Researcher: The surface this nanobody covers is a stretch of beta strands, with neighbouring helix and loop residues, on a bacterial FeoA domain protein.

The target sequence is: MVPLTLIKPNRRCKVRASRGRHRHRNEALGFVPGEVLTIIQSDQGNLIVSLKDSRYALNKDQANSILVEDFDEHA

The starting nanobody, numbered sequentially rather than by an antibody scheme, is: QVQLQESGGGLVQAGGSLRLSCAASGGTLSSYNVGWFRQAPGKEREFVAASLEIIDSTYYADSVRGRFTISRDNAKNTVYLEMNSLKPEDTAVYYCAAQNANPLRFEGTKPYDFWGQGTQVTVSS

In silico complex, binder last:
């Protein structure tokens, strides 16, 4: 599993864990294990992501705190 | 504490342009995400564009992408919405809003703590 900052745009990924000081905040916002994210926009680790019909702005520190797995290996 | 005031609205013919301003007082916008929303009569406020300070980037609703540009002038404590190729369906009261907590959703109205009073934009054929 890898930090969310390493996922390319338009890729689906699944949340596995959160780490560090943002963990509880991320979980309260819905970034919990099993949730599927799509990266909408990426610039030097700063992200716009889609989760459940909503888009979120995450700076690289926040994005690095979310650990994911690549969901779609067949595409 | 931050107070927002929109200006620059008015009547314009279809295909025309306007620039809206959102000036802040009582605090600085340099640490805020700023969003533009609009509300046509009988409709809920809808997202138009955001200047996302937290990631130094912008995001636009699909209906305005390529026609509208959001920008900031931190020295004047002001955010702008430049609207080009205006259509009658762009007619609405335009509101600016600010949020300073992160990470946040930026397309819904609920996370925004500070709102302007709105400026009317009317696009005639």
């Amino acid at each position: 599993m890898v930090p969310l900052t390493l996922i390319k745009p338009n890729r689906r990924c699944k949340v596995r864990a959160s780490r560090g000081r943002h963990r509880h905040r991320n979980e309260a916002l819905g970034f919990v294990p099993g949730e599927v994210l799509t990266i909408i926009q990426s610039d030097q680790g700063n992200l716009i992501v889609s989760l459940k019909d909503s888009r979120y702005a995450l700076n690289k520190d926040q994005a690095n705190s979310i650990l994911v797995e690549d969901f779609d290996e067949h595409a | 504490q931050v107070q927002l005031q929109e200006s620059g609205g008015g009547l314009v013919q279809a295909g025309g342009s306007l620039r809206l301003s959102c000036a802040a007082s009582g605090g600085t916008l340099s640490s805020y995400n700023v969003g533009w929303f609009r509300q046509a009569p009988g409709k809920e406020r809808e997202f138009v564009a955001a200047s996302l300070e937290i990631i130094d980037s912008t995001y636009y609703a699909d209906s305005v992408r390529g026609r509208f540009t959001i920008s900031r002038d931190n020295a004047k404590n002001t955010v702008y919405l430049e609207m080009n190729s205006l259509k009658p369906e762009d007619t609405a009261v335009y509101y600016c809003a600010a949020q300073n907590a992160n990470p946040l959703r930026f397309e819904g109205t609920k996370p925004y703590d500070f709102w302007g009073q709105g400026t009317q934009v009317t696009v005639s054929s």

How do they meet?

Modeller: Through the binder's CDR2 and CDR3 loops, which lie over target Ile48 and the strand around Arg55, Tyr56 and Ala57. All structures and changes in binding here are predictions, not measurements. Each candidate is compared with its parent, the best design so far.

Researcher: Does Ile54→Pro in CDR2 bind more tightly or more loosely?

Modeller: More loosely, by prediction. Ile54 rests against target Asn59, while the candidate has no reliable placement. Proline restricts the backbone and may distort the loop.

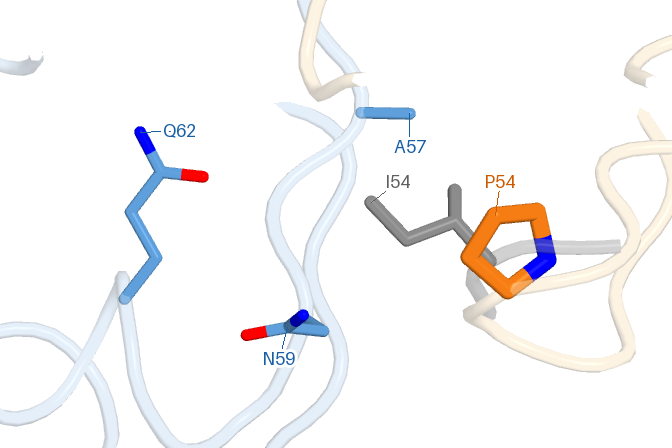
Ile54→Pro, with the old side chain gray, the new one orange, and target Ala57, Asn59 and Gln62 blue. In every panel, a dashed line is a polar contact in that particular model; some don't hold up in repeat predictions, and the text doesn't count them.

Researcher: Is Pro103→Val in CDR3 deleterious?

Modeller: No, it is predicted to be neutral, so the parent stays. Proline touches target Leu29 and Gln62, whereas valine only grazes Arg25. Binder Asn102 and Leu104 gain contacts with Arg25, perhaps offsetting losses that extend to target Asn59 and Ser54.

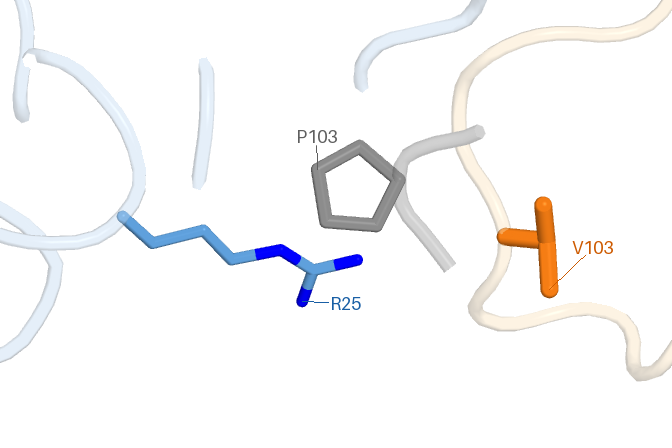
Pro103→Val beside target Arg25, with the old binder laid onto the new pose.

Researcher: True or false: Leu52→Tyr, Ile54→Ala and Phe106→Ile together change binding very little.

Modeller: False; predicted binding deteriorates greatly. In the parent, Leu52 meets target Ile48, Ile54 meets Asn59, and Phe106 lies against Ile48, Arg55, Tyr56 and Ala57. The new pose is uncertain, and this candidate cannot separate the three effects.

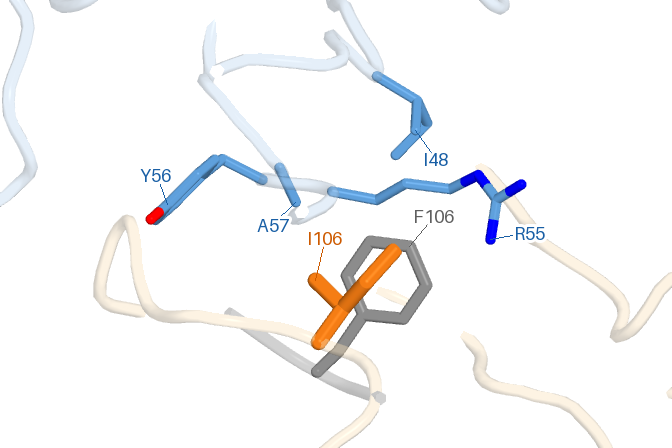
Phe106→Ile with target Ile48, Arg55, Tyr56 and Ala57.

Researcher: Do Ile55→Phe, Asn102→His and Phe106→Leu tighten or loosen binding?

Modeller: They loosen it in the model. Ile55 sits against target Asn46, Ile48, Ala57 and Asn59, while Asn102 just brushes Arg25 and Gln62. With Phe106 also replaced, packing in both loops may suffer, but no dependable pose shows how.

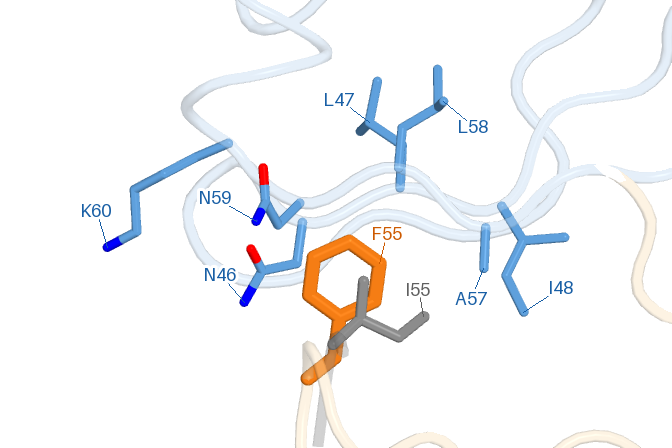
Ile55→Phe laid onto the parent's pose, near target Asn46, Ile48, Ala57 and Asn59.

Researcher: Is Leu52→Tyr deleterious alone?

Modeller: Yes, severely, according to the prediction. Its contacts cannot be assigned, but a large ring with a polar hydroxyl may fit poorly where leucine meets the nonpolar target Ile48.

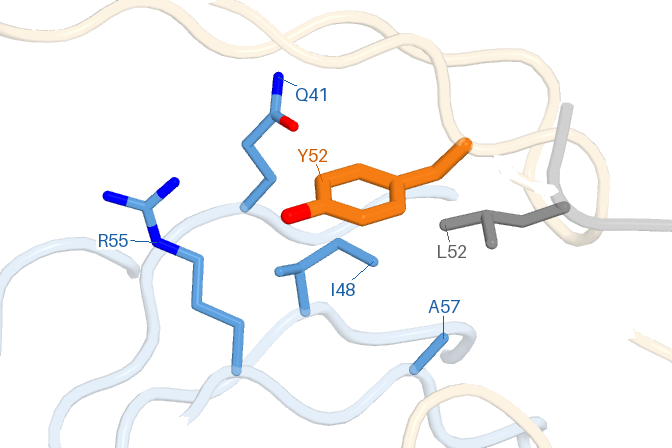
Leu52→Tyr with target Gln41, Ile48, Arg55 and Ala57.

Researcher: True or false: Ile54→Leu, Arg105→Tyr and Phe106→Asn make little difference.

Modeller: False; computed binding falls sharply, with no trustworthy pose. The parent's Arg105 lies along target Ser54 and Tyr56. Swapping the neighbouring Phe106 ring for a small amide could remove nonpolar packing, though none of these replacements is isolated.

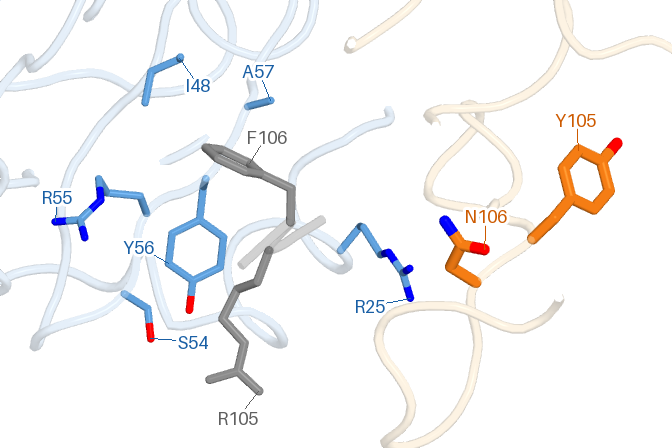
Phe106→Asn and Arg105→Tyr laid onto the parent's pose, near target Ile48, Ser54, Arg55 and Tyr56.

Researcher: Is binding tighter or looser with only Ile55→Phe?

Modeller: Looser, as modelled. The candidate cannot be placed reliably, so I can only infer that isoleucine's compact, branched shape suits the space by target Ile48 and Ala57 better than a flat ring.

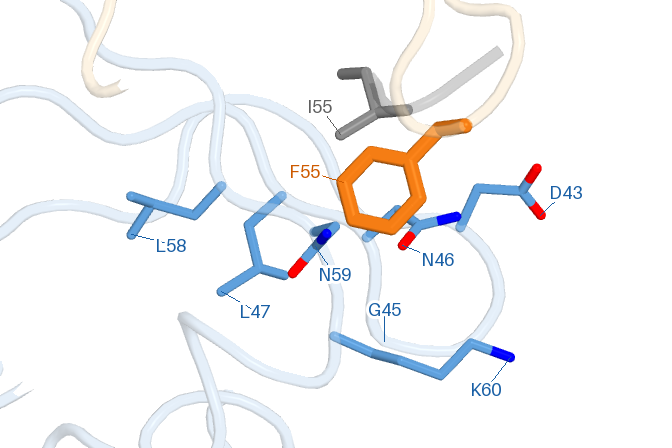
Ile55→Phe laid onto the parent's pose, near target Asn46, Leu47, Leu58 and Asn59.

Researcher: Does Glu107→Tyr in CDR3 harm binding?

Modeller: No, the prediction is neutral, and it is not kept. Tyrosine gives up the salt bridge to target Arg55 but still leans on that residue. New hydrogen bonds may compensate, including one between the backbones of binder Phe106 and target Arg55.

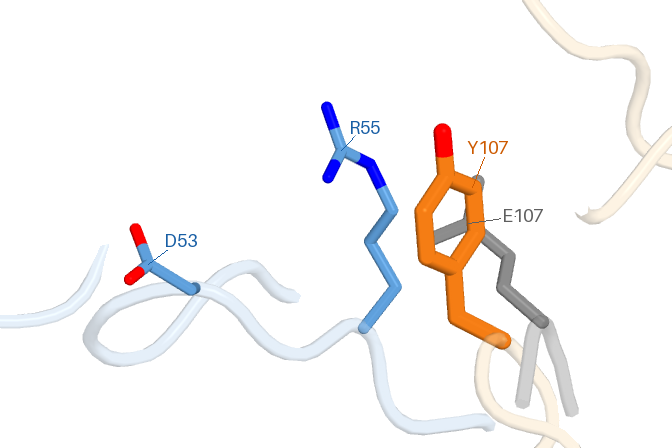
Glu107→Tyr with target Asp53 and Arg55.

Researcher: True or false: Pro103→Ile changes binding very little.

Modeller: True, in the prediction. Isoleucine loses proline's contacts and makes no steady ones, while binder Leu104 gains packing against target Tyr56 and Leu58. As with valine, the loop seems able to adjust. Proline stays.

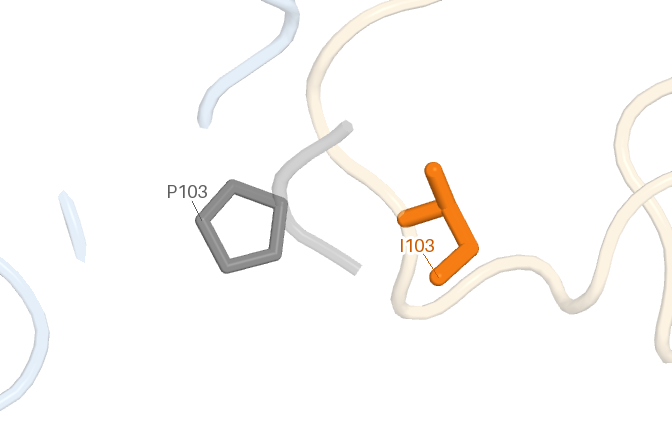
Pro103→Ile, with the old binder laid onto the new pose and no target residue close enough to draw.

Researcher: Does Ile54→Phe bind more tightly or more loosely?

Modeller: Neither; it is expected to bind about as well, so the parent stands. The ring keeps the contact with target Asn59 and adds Ala57 and Leu58. There appears to be room for bulk, without any clear reward.

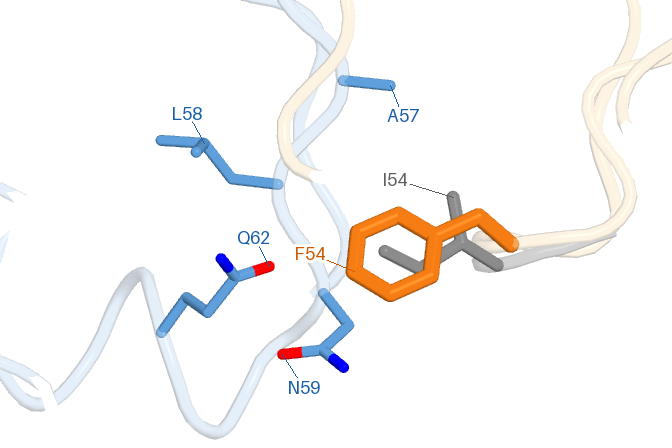
Ile54→Phe with target Ala57, Leu58, Asn59 and Gln62.

Researcher: Are Ile55→Gln, Ser57→Thr and Glu107→Tyr deleterious together?

Modeller: Yes, predicted binding weakens, and the pose is unresolved. Glutamine puts a polar group in Ile55's packing site, and threonine may disturb binder Ser57's hydrogen bond to target Gln41. Glu107→Tyr is neutral alone, which casts suspicion on the other two.

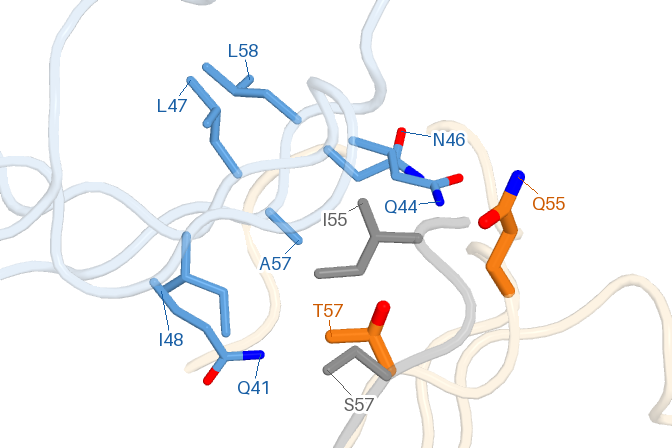
Ile55→Gln and Ser57→Thr laid onto the parent's pose, near target Gln41, Asn46, Ile48 and Ala57.

Researcher: True or false: Leu52→Gln, Arg105→Tyr and Phe106→Leu leave binding much the same.

Modeller: False; modelled binding is far worse. Both Leu52 and Phe106 cover target Ile48 in the parent, so that patch may be left poorly covered. Without a settled pose or separate replacements, the cause remains open.

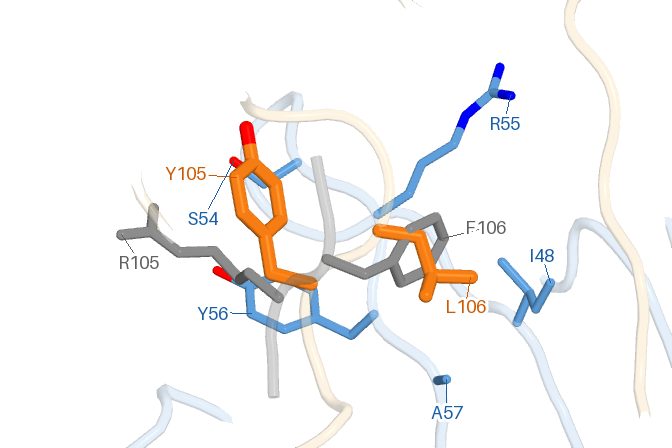
Phe106→Leu and Arg105→Tyr with target Ile48, Ser54, Arg55, Tyr56 and Ala57.

Researcher: Does Phe106→Met alone tighten or loosen binding?

Modeller: It loosens predicted binding greatly, leaving no credible pose. Methionine is also nonpolar, so hydrophobicity seems insufficient. The surface formed by target Ile48 and Arg55 through Ala57 probably favors a broad, rigid ring.

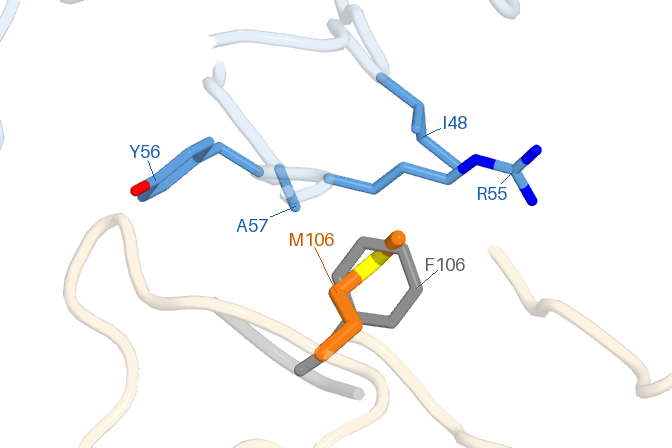
Phe106→Met with target Ile48, Arg55, Tyr56 and Ala57.

Researcher: Is Leu104→Tyr in CDR3 deleterious?

Modeller: No, it is computed to be neutral and is not carried forward. The backbone hydrogen bond to target Ala57 persists. Tyrosine also reaches target Arg25, Leu29, Tyr56 and Leu58 and hydrogen-bonds to Gln62, so extra contacts need not mean improvement.

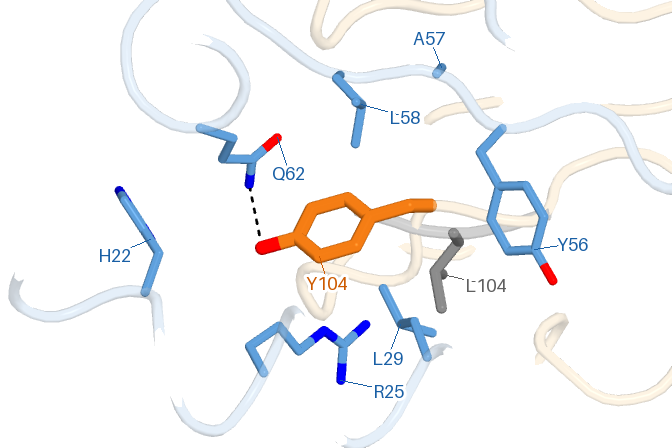
Leu104→Tyr with target Arg25, Leu29, Tyr56, Ala57, Leu58 and Gln62.

Researcher: True or false: Ile55→Asn has little effect.

Modeller: False; expected binding deteriorates, and the new contacts are uncertain. Asparagine is near isoleucine's size but polar. Together with the phenylalanine result, this suggests that both shape and nonpolar character matter beside target Ile48 and Ala57.

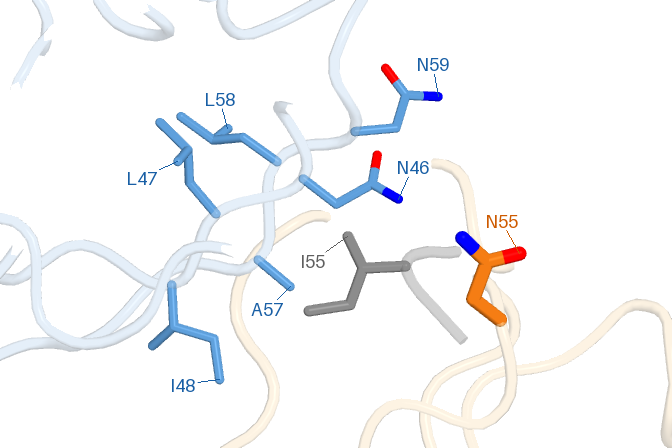
Ile55→Asn laid onto the parent's pose, near target Asn46, Ile48, Ala57 and Asn59.

Researcher: Does Leu104→Ser bind more tightly or more loosely?

Modeller: Far more tightly, by prediction, and it becomes the parent. Serine keeps the backbone bond to target Ala57, while binder Leu52 loses its contact with Ile48, so the contacts do not explain the gain. Perhaps a small polar residue lets the backbones pair more comfortably than either leucine or tyrosine does.

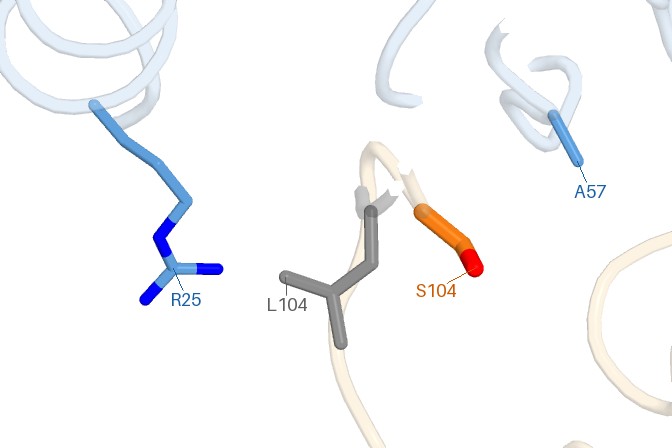
Leu104→Ser with target Arg25 and Ala57.

Researcher: On that parent, are the binder replacements Leu29→Ile, Asp56→Gly and Glu107→Thr deleterious?

Modeller: No; they are predicted to be advantageous, and all are kept. Binder positions 29 in CDR1 and 56 in CDR2 have no steady target contact before or after. Thr107 still lies against target Arg55, trading the salt bridge for a hydrogen bond to its backbone. Binder Phe106 gains a backbone bond with Arg55 too, and Leu52 settles against target Ile48 and Ala57. Better strand pairing may help, but no single replacement can take the credit.

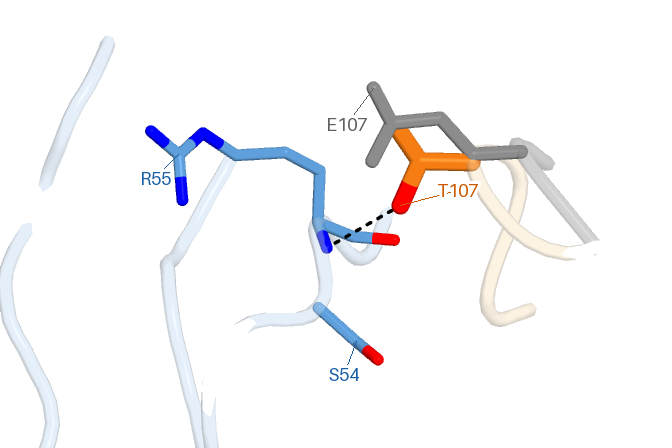
Glu107→Thr with target Ser54 and Arg55.

Researcher: Which design is best overall?

Modeller: That one, carrying Leu29→Ile, Asp56→Gly, Leu104→Ser and Glu107→Thr. It has a confidently modelled interface and is predicted to bind far better than the start.

Its sequence is: QVQLQESGGGLVQAGGSLRLSCAASGGTISSYNVGWFRQAPGKEREFVAASLEIIGSTYYADSVRGRFTISRDNAKNTVYLEMNSLKPEDTAVYYCAAQNANPSRFTGTKPYDFWGQGTQVTVSS

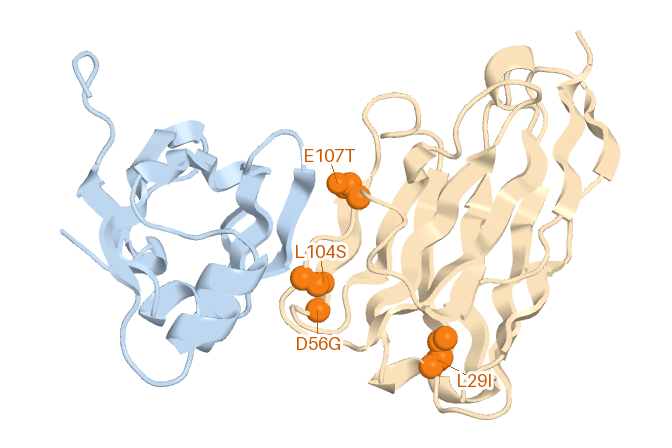
The final complex, with the target pale blue, the binder pale orange, and side chains that differ from the start as orange spheres.

Researcher: What does this target want from a binder?

Modeller: The predictions favor nonpolar cover around target Ile48, supplied by leucine at binder position 52, isoleucine at 55 and a phenylalanine ring at 106. They also favor CDR3 backbone bonds to target Arg55 and Ala57, with a small serine at 104. Threonine suits 107 in combination, and the salt bridge there appears dispensable. Binder Ser57 and Tyr59 hydrogen-bond to target Gln41 and Arg55, and binder Arg105 lines the strand, though none is varied alone.

Binder position 103 tolerates valine or isoleucine, and 54 tolerates phenylalanine, without benefit. The predictions argue against tyrosine at 52, proline at 54, a ring or polar amide at 55, and giving up the ring at 106.